The target is the competence protein TfoX from Alphaproteobacteria, or possibly one domain of it.

Target sequence: MSVRPETRDYILDQLSAAGDVSARRMFGEMGLYCDGKFVGVICNDELFFKQTEQGRAFLPRLGLRPPYPGAHPYLHVTGDVLEDAGRAAELLKITTAALPMPPPRRPSRRKRAIRSEGEPSA

The binder is a 90-residue miniprotein with this starting sequence: QVSEDAVREAWGYLSPRNRRRVRRLADRLGVSALEALRRILESPLYQVMLSRARSEREAREALERFADKPEDFFPEIEDIFGADAFSPPQ

A model of the two together, with the target as the first chain:
């Protein structure tokens, strides 16, 4: 696992003023959520937010970096920004407000016709 | 692009529980279960996890972990790697 529990907990605490902030495992990394929206990732104990025009305008000194090879660039939220919980939470609040609502996570009925060809039995 | 033979081999490594999860992903995508698995195997995130594996056993364990909750992370993968992360190559 590339994200220590202590780092996860610290990040969640520092960001808590932004809203309902949580993290979920993503194959050894963490997906970061705020008010039900996917807002970023924690990768190798480093924090990344999805870039938005509003977030870049709020903290223009933050650089962009892909959290994974081949990924889109995210805002790299450095330790000095994260140490200032008020600033970090405000950036997350701005980011969350700028992002669209996620689609509902429920079963789809679209499927059926092609399932049989490629579905071996259990 | 991952070959059909490689996809069928990977399907054989999945637990029955994770085969059901891949089938649910396939339903959401409107494709066959093997096509859904192929998209998982070709995803940039799985490829990053695979690059960290130091043995065939670790690679199989990575596949099992990725398949454990694919529907929970599918939109996030598109957000990280782009809208065509699970589309066939053109």
């Amino acid at each position: 696992m590339s994200v220590r529990p202590e780092t996860r907990d610290y990040i969640l605490d520092q960001l808590s003023a932004a809203g309902d902030v949580s993290a979920r495992r993503m194959f050894g990394e963490m997906g970061l959520y705020c008010d039900g929206k996917f807002v970023g990732v924690i990768c190798n104990d480093e924090l990344f937010f999805k870039q938005t025009e509003q977030g870049r305008a709020f903290l223009p000194r933050l650089g962009l970096r892909p959290p994974y090879p081949g990924a889109h660039p995210y805002l790299h939220v450095t330790g000095d920004v994260l140490e200032d919980a008020g600033r970090a939470a405000e950036l997350l609040k701005i980011t969350t407000a700028a992002l669209p609502m996620p689609p509902p996570r429920r079963p789809s009925r679209r499927k059926r016709a092609i399932r049989s060809e490629g579905e071996p039995s259990a | 692009q991952v070959s059909e033979d490689a996809v069928r081999e990977a399907w054989g490594y999945l637990s029955p529980r994770n085969r059901r999860r891949v089938r649910r992903l396939a339903d959401r995508l409107g494709v066959s279960a093997l096509e859904a698995l192929r998209r998982i195997l070709e995803s940039p995130l799985y490829q990053v996890m695979l690059s960290r594996a130091r043995s065939e056993r670790e690679a199989r364990e990575a596949l099992e972990r990725f398949a454990d909750k694919p529907e929970d992370f599918f939109p996030e993968i598109e957000d990280i790697f782009g809208a065509d992360a699970f589309s066939p190559p053109q």

The site on the target combines strands and loops. The strands contribute R24, R25, M26, E29, Y33, F38 and V41. The loops add S2, F27, G28, N44, K50, Y68, P69, A71, H72 and Y74, along with R105, R106, S108, R109 and R110 near the C-terminus.

All structures and binding effects described here are computed, and none has been measured. Each mutant is made from the best design so far and compared with it. At the outset that is the starting design, which the modelling cannot place on the target with confidence.

The mutant with E71S and F81Y is a poorer predicted binder. Both replacements lie in the binder's fifth helix, one removing a negative charge and the other adding a hydroxyl to an aromatic ring. Neither design has a dependable placement, so contacts cannot explain the loss.

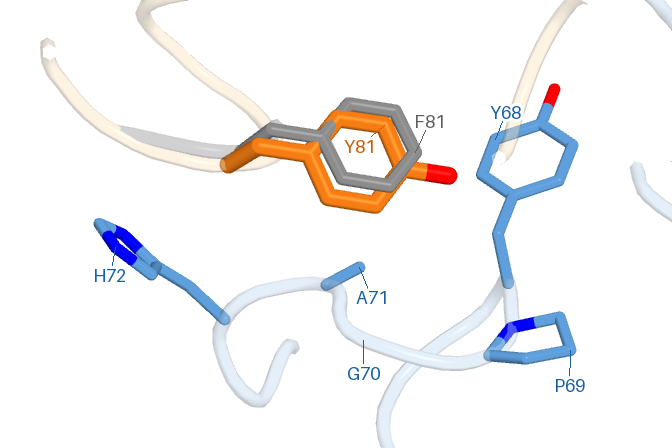
F81Y near target residues Y68 to H72, with the old side chain in gray, the new one in orange and the target's residues in blue. Each close-up shows one of several predicted models, with close polar atoms joined by dashes; some don't hold up in repeat predictions, and the text doesn't count them.

Pairing L29I in the second helix with V31I in a loop gives a predicted loss. These are conservative exchanges among hydrophobic side chains. The binder's position remains uncertain, leaving no interface to interpret, and the starting design is kept.

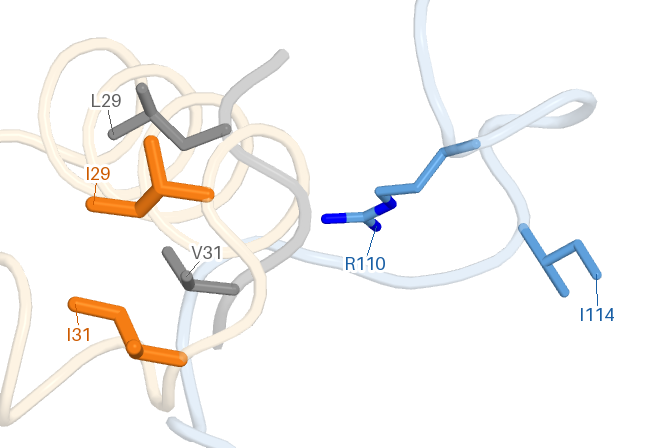
V31I and L29I, shown with target residues R110 and I114.

K69E and P70E, both in the fifth helix, together bring a large predicted gain. The binder now settles into a defined position. Its E69 lies against target F27 and hydrogen bonds to that residue's backbone, while its E70 only grazes F27. Extra negative charge plausibly suits this arginine-rich site, and removing a proline may help the helix, but the effects cannot be separated. This mutant becomes the best design so far.

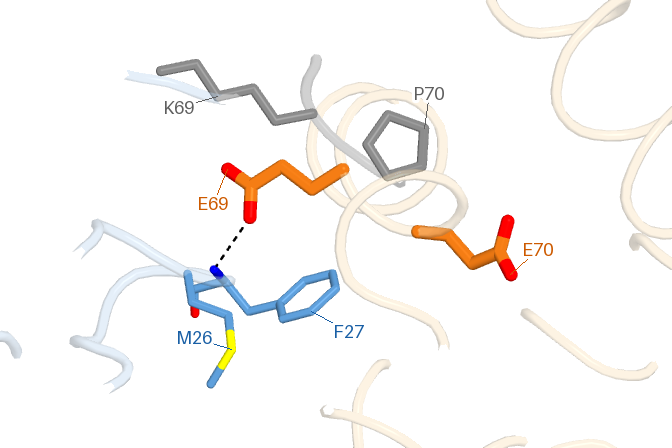
K69E and P70E beside target residues M26 and F27.

With L45Y, in the fourth helix, predicted affinity decreases sharply. The leucine rests against target F27 and Y68. The tyrosine still touches F27 and hydrogen bonds to its backbone, but loses Y68, and the binder shifts. Binder E71 gains a salt bridge to target R24, while binder E69 loses its own bond to the F27 backbone. The ring seems too bulky to fit without displacing its neighbours.

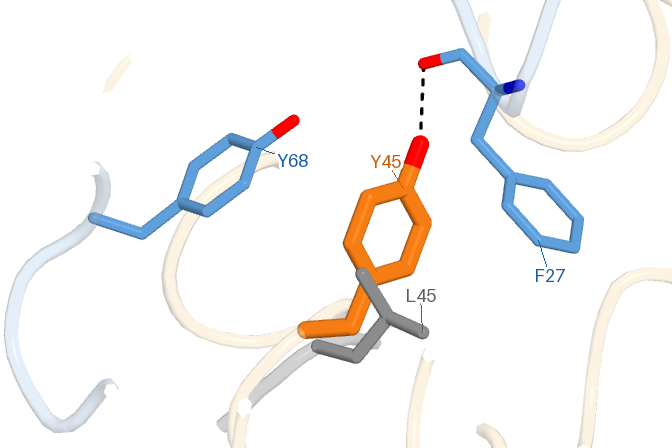
L45Y with target residues F27 and Y68.

R21Q in the second helix and R52S in the fourth are together predicted to impair binding greatly. Binder R21 sits near the like charge of target R109, and binder R52 forms a salt bridge with target E29. Neither new residue keeps a lasting contact. The binder moves, and its D72 and F73 leave target R110. Losing the salt bridge is a likelier cause than relieving a repulsion, though the pair does not prove it.

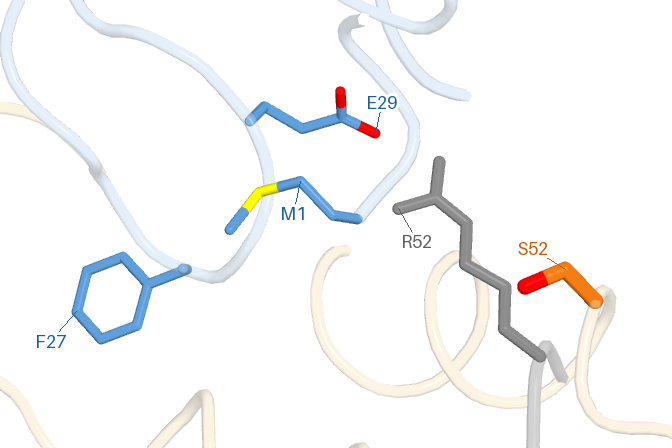
R52S with target residues M1, F27 and E29.

R65E, in the fifth helix, is predicted to improve binding. The arginine has no persistent partner on the target, and the glutamate only brushes target F27 and G28. Such light contact explains little. The charge reversal probably matters more, since the target's R24 and R25 lie in the same stretch of chain. E65 is carried forward in the new best design so far.

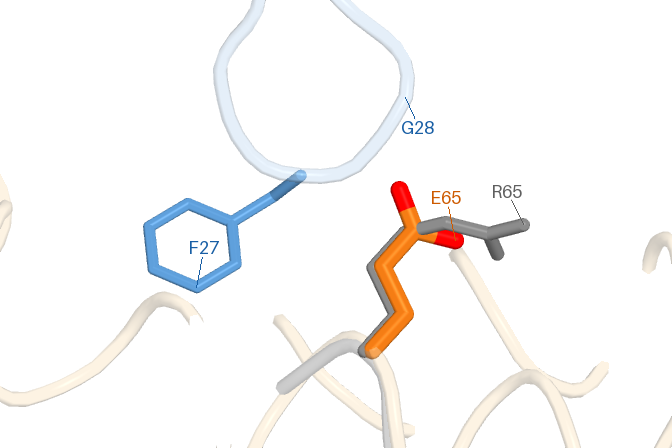
R65E near target residues F27 and G28.

The E69L mutant is a much poorer predicted binder. Leucine keeps the contact with target F27 and also reaches R110, but its side chain cannot hydrogen bond to the F27 backbone. Binder D72 and E76 lose their contacts with R110, and a new salt bridge from binder E65 to target R25 does not compensate. Hydrophobic contact alone appears insufficient at this position.

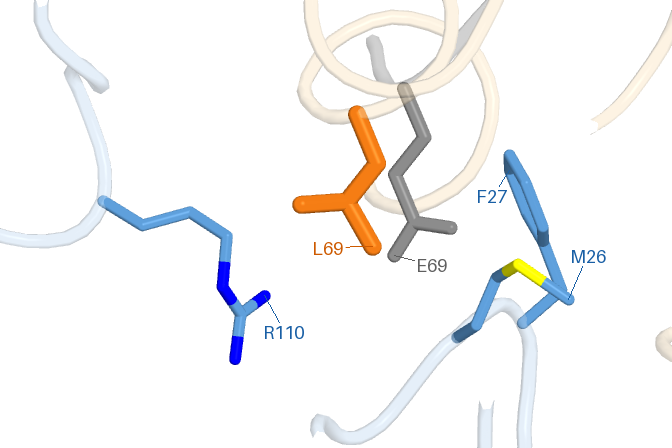
E69L with target residues M26, F27 and R110.

F73Y, also in the fifth helix, produces a large predicted loss. The phenylalanine nestles among target R24, M26, F27 and R110. Tyrosine keeps all but R110 and adds hydrogen bonds to R24 and the R25 backbone, yet binder D72 and E76 also lose hold of R110. Accommodating the hydroxyl may disturb that arrangement, a reminder that new hydrogen bonds need not improve an interface.

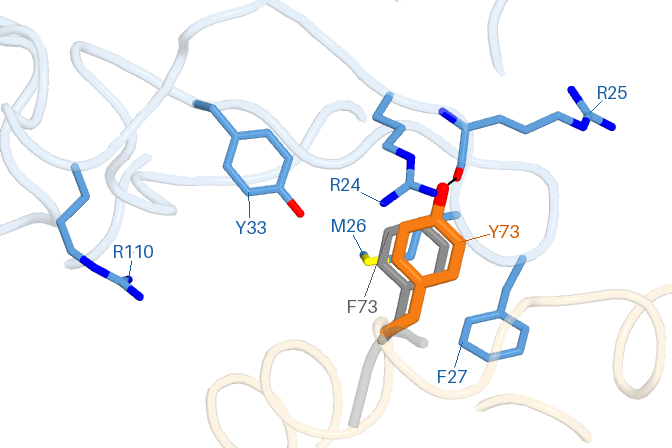
F73Y among target residues R24, R25, M26, F27, Y33 and R110.

Predicted affinity decreases steeply with I80R. Late in the fifth helix, the isoleucine lies against target F38, Y68 and A71, and its backbone hydrogen bonds to that of target H72. With arginine, the binder can no longer be placed reliably. A long, charged side chain is probably a poor match for this largely hydrophobic patch.

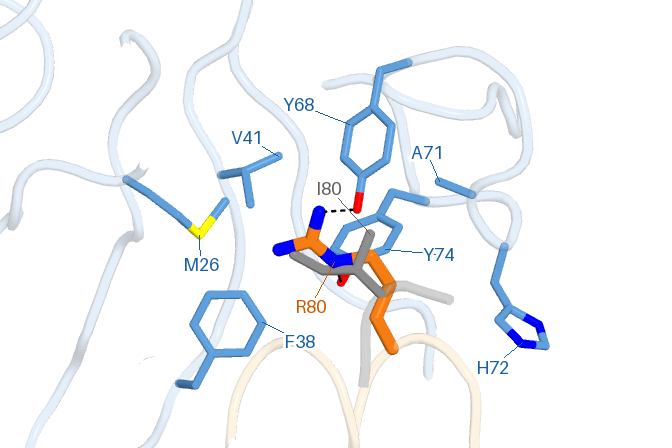
I80R with target residues M26, F38, V41, Y68, A71, H72 and Y74.

Combining L45T with E76R gives a far poorer predicted binder, with no dependable placement. Binder L45 had touched target F27 and Y68. Binder E76, in the fifth helix, had lain against target M26, Y33 and F38, hydrogen bonded to Y33 and formed salt bridges with R105 and R110. Arginine there would face like charges, while threonine shortens the side chain at 45. Either could contribute.

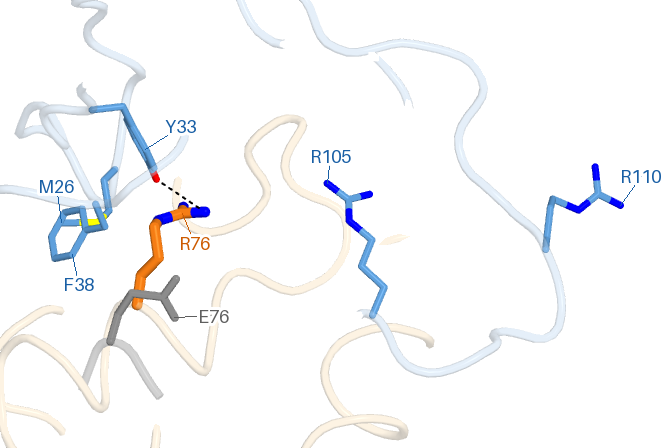
E76R with target residues M26, Y33, F38, R105 and R110.

E69T is predicted to impair binding severely. Threonine is polar, but it hardly reaches target F27 and does not reproduce the glutamate's backbone hydrogen bond. Binder F73 also loses target R110, and binder D79 loses its close contact with target K50. Taken with the leucine result, this suggests that position 69 needs both reach and a hydrogen bond acceptor, perhaps with negative charge too.

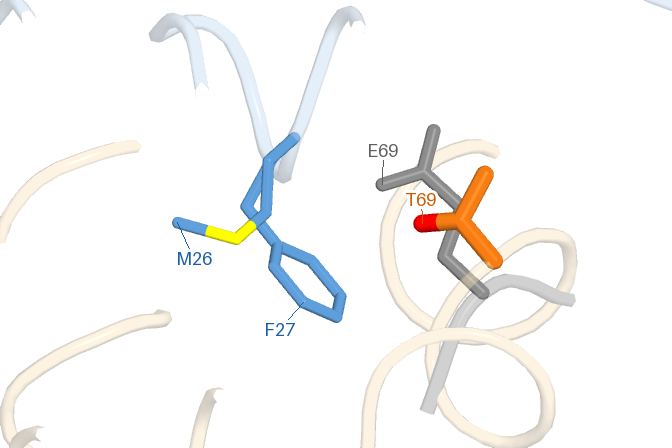
E69T beside target residues M26 and F27.

For E71K, the result is a large predicted loss. Neither side chain holds a consistent contact with the target, so direct interactions do not explain it. Elsewhere, binder D72 and F73 lose target R110. A positive charge here may repel the target's arginine-rich C-terminal stretch from a distance.

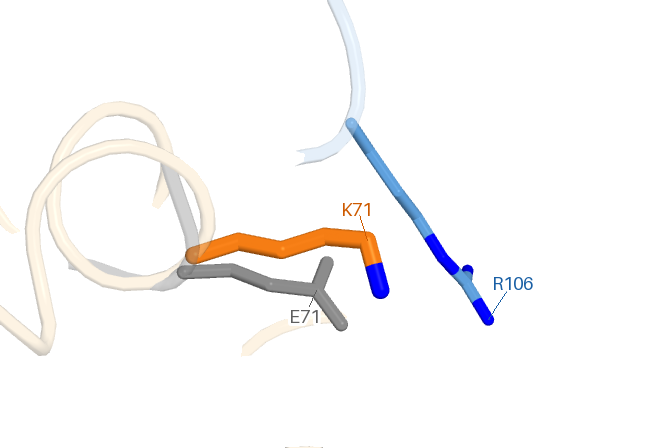
E71K near target residue R106.

L45V decreases predicted affinity. Valine still touches target F27 but no longer meets Y68, presumably because it is shorter than leucine. Tyrosine loses the same contact, which suggests that position 45 works best when it spans both target rings.

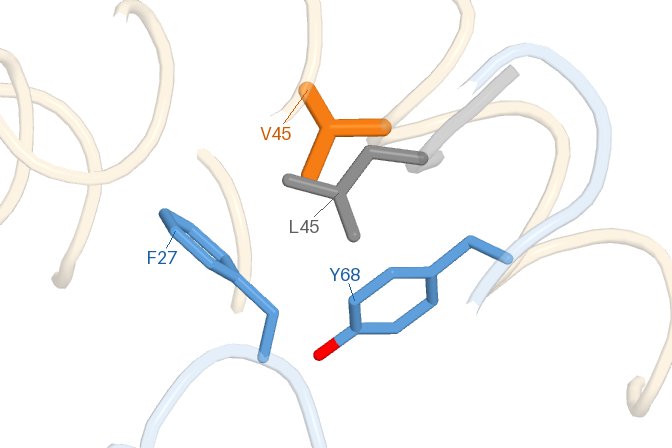
L45V with target residues F27 and Y68.

The R52P mutant shows a large predicted loss, and its position on the target becomes uncertain. Proline cannot form the arginine's salt bridge with target E29, and it may also distort the binder's fourth helix. The result fits the earlier mutant containing R52S, although it cannot distinguish lost charge from a damaged helix.

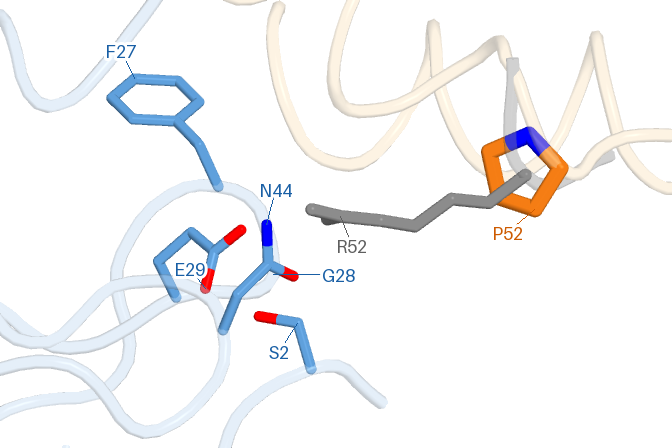
R52P, with the mutant laid onto the earlier design's pose, near target residues S2, F27, G28, E29 and N44.

D68Y and E76F together are predicted to impair binding greatly, and no reliable complex emerges. Binder D68 has no regular target partner, whereas E76 engages target Y33, R105 and R110 through its carboxylate. Phenylalanine could offer hydrophobic contact but none of those polar interactions. That is the more obvious explanation, though both replacements remove negative charge from the fifth helix.

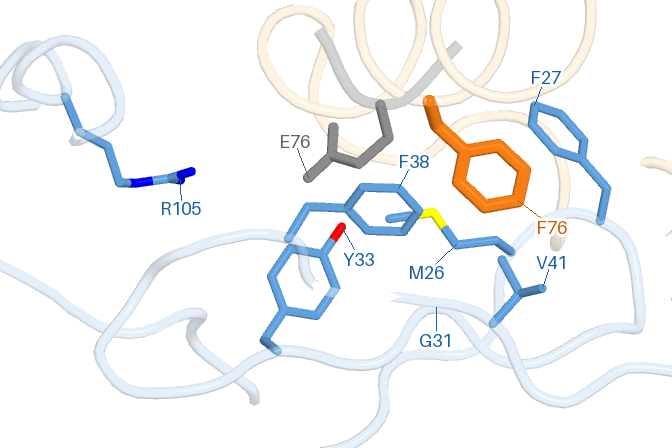
E76F with target residues M26, F27, G31, Y33, F38, V41 and R105.

The mutant carrying L45M, F74R and F81L is a better predicted binder. Methionine keeps leucine's contacts with target F27 and Y68. Binder position 74 has no lasting contact before or after, and L81 retains target A71 while giving up the phenylalanine's contacts with Y68 and G70.

Elsewhere, binder R52 reaches target S2, binder D72 reaches target S108, and binder D79 gains a backbone hydrogen bond with target H72, while binder V48 loses target P69. The gain may reflect a subtly better fit, but no single replacement can be credited. All three enter the best design so far.

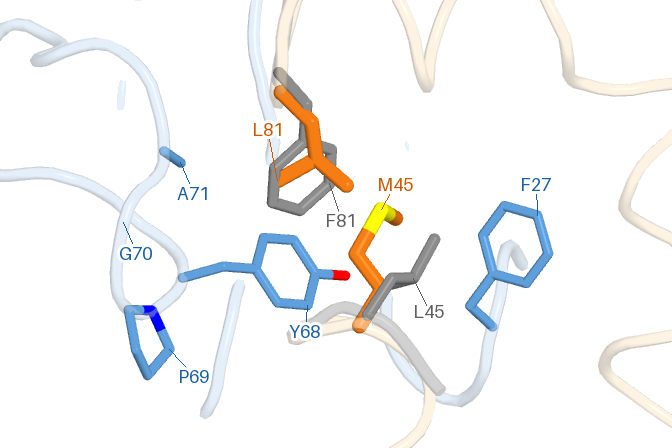
F81L and L45M with target residues F27, Y68, P69, G70 and A71.

With D72A and E76F, predicted affinity decreases sharply and the binder has no trustworthy placement. Binder D72 had made a backbone hydrogen bond with target R105 and lain against S108 and R110, while E76 supplied salt bridges to R105 and R110. Removing both acids probably releases this basic stretch, though their separate shares are unknown.

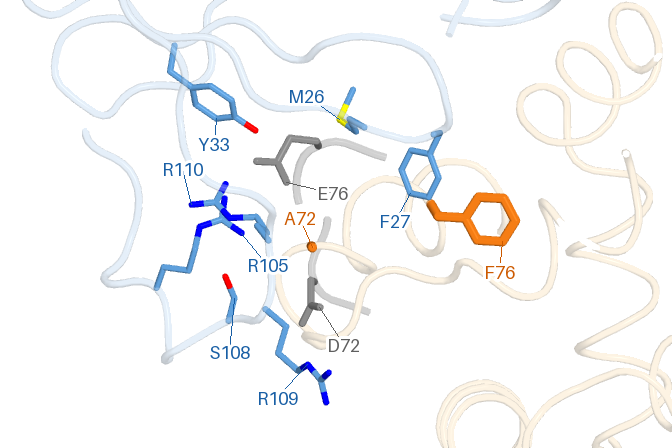
E76F and D72A, with the mutant laid onto the earlier design's pose, near target residues M26, F27, Y33, R105, S108, R109 and R110.

The best design overall carries L45M, R65E, K69E, P70E, F74R and F81L. It is a far better predicted binder than the starting design, and its interface is modelled with confidence.

Final sequence: QVSEDAVREAWGYLSPRNRRRVRRLADRLGVSALEALRRILESPMYQVMLSRARSEREAREALEEFADEEEDFRPEIEDILGADAFSPPQ

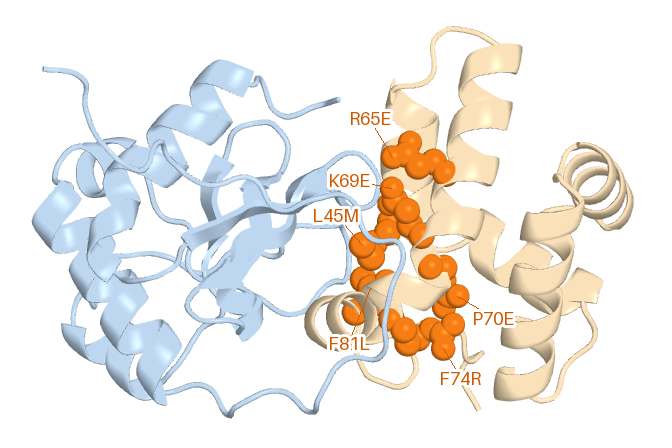
The whole final complex, with the target in pale blue, the binder in pale orange and side chains that differ from the start as orange spheres.

The predictions favor a binder that surrounds target F27 with nonpolar surface, here from M45, M49, F66, F73 and I77. Position 45 does best with leucine or methionine, which also reach target Y68. Position 73 prefers phenylalanine to tyrosine, and position 80 suits a hydrophobic residue such as isoleucine against target F38 and Y68.

Around this core, the predictions favor acidic side chains along the fifth helix. In the final model, binder E69 hydrogen bonds to the target's F27 backbone, while binder E65, E71 and D79 pair with target R25, R106 and K50, respectively. Binder E76 links target Y33, R105 and R110 and looks central, although it is only ever replaced alongside another residue. Positive charge appears useful at binder R52, opposite target E29.

The changes to avoid, by these predictions, are a short side chain or a bulky ring at 45, proline at 52, leucine or threonine at 69, a hydroxyl on the ring at 73, positive charge at 71 or 80, and, more tentatively, the removal of the acids at 72 and 76.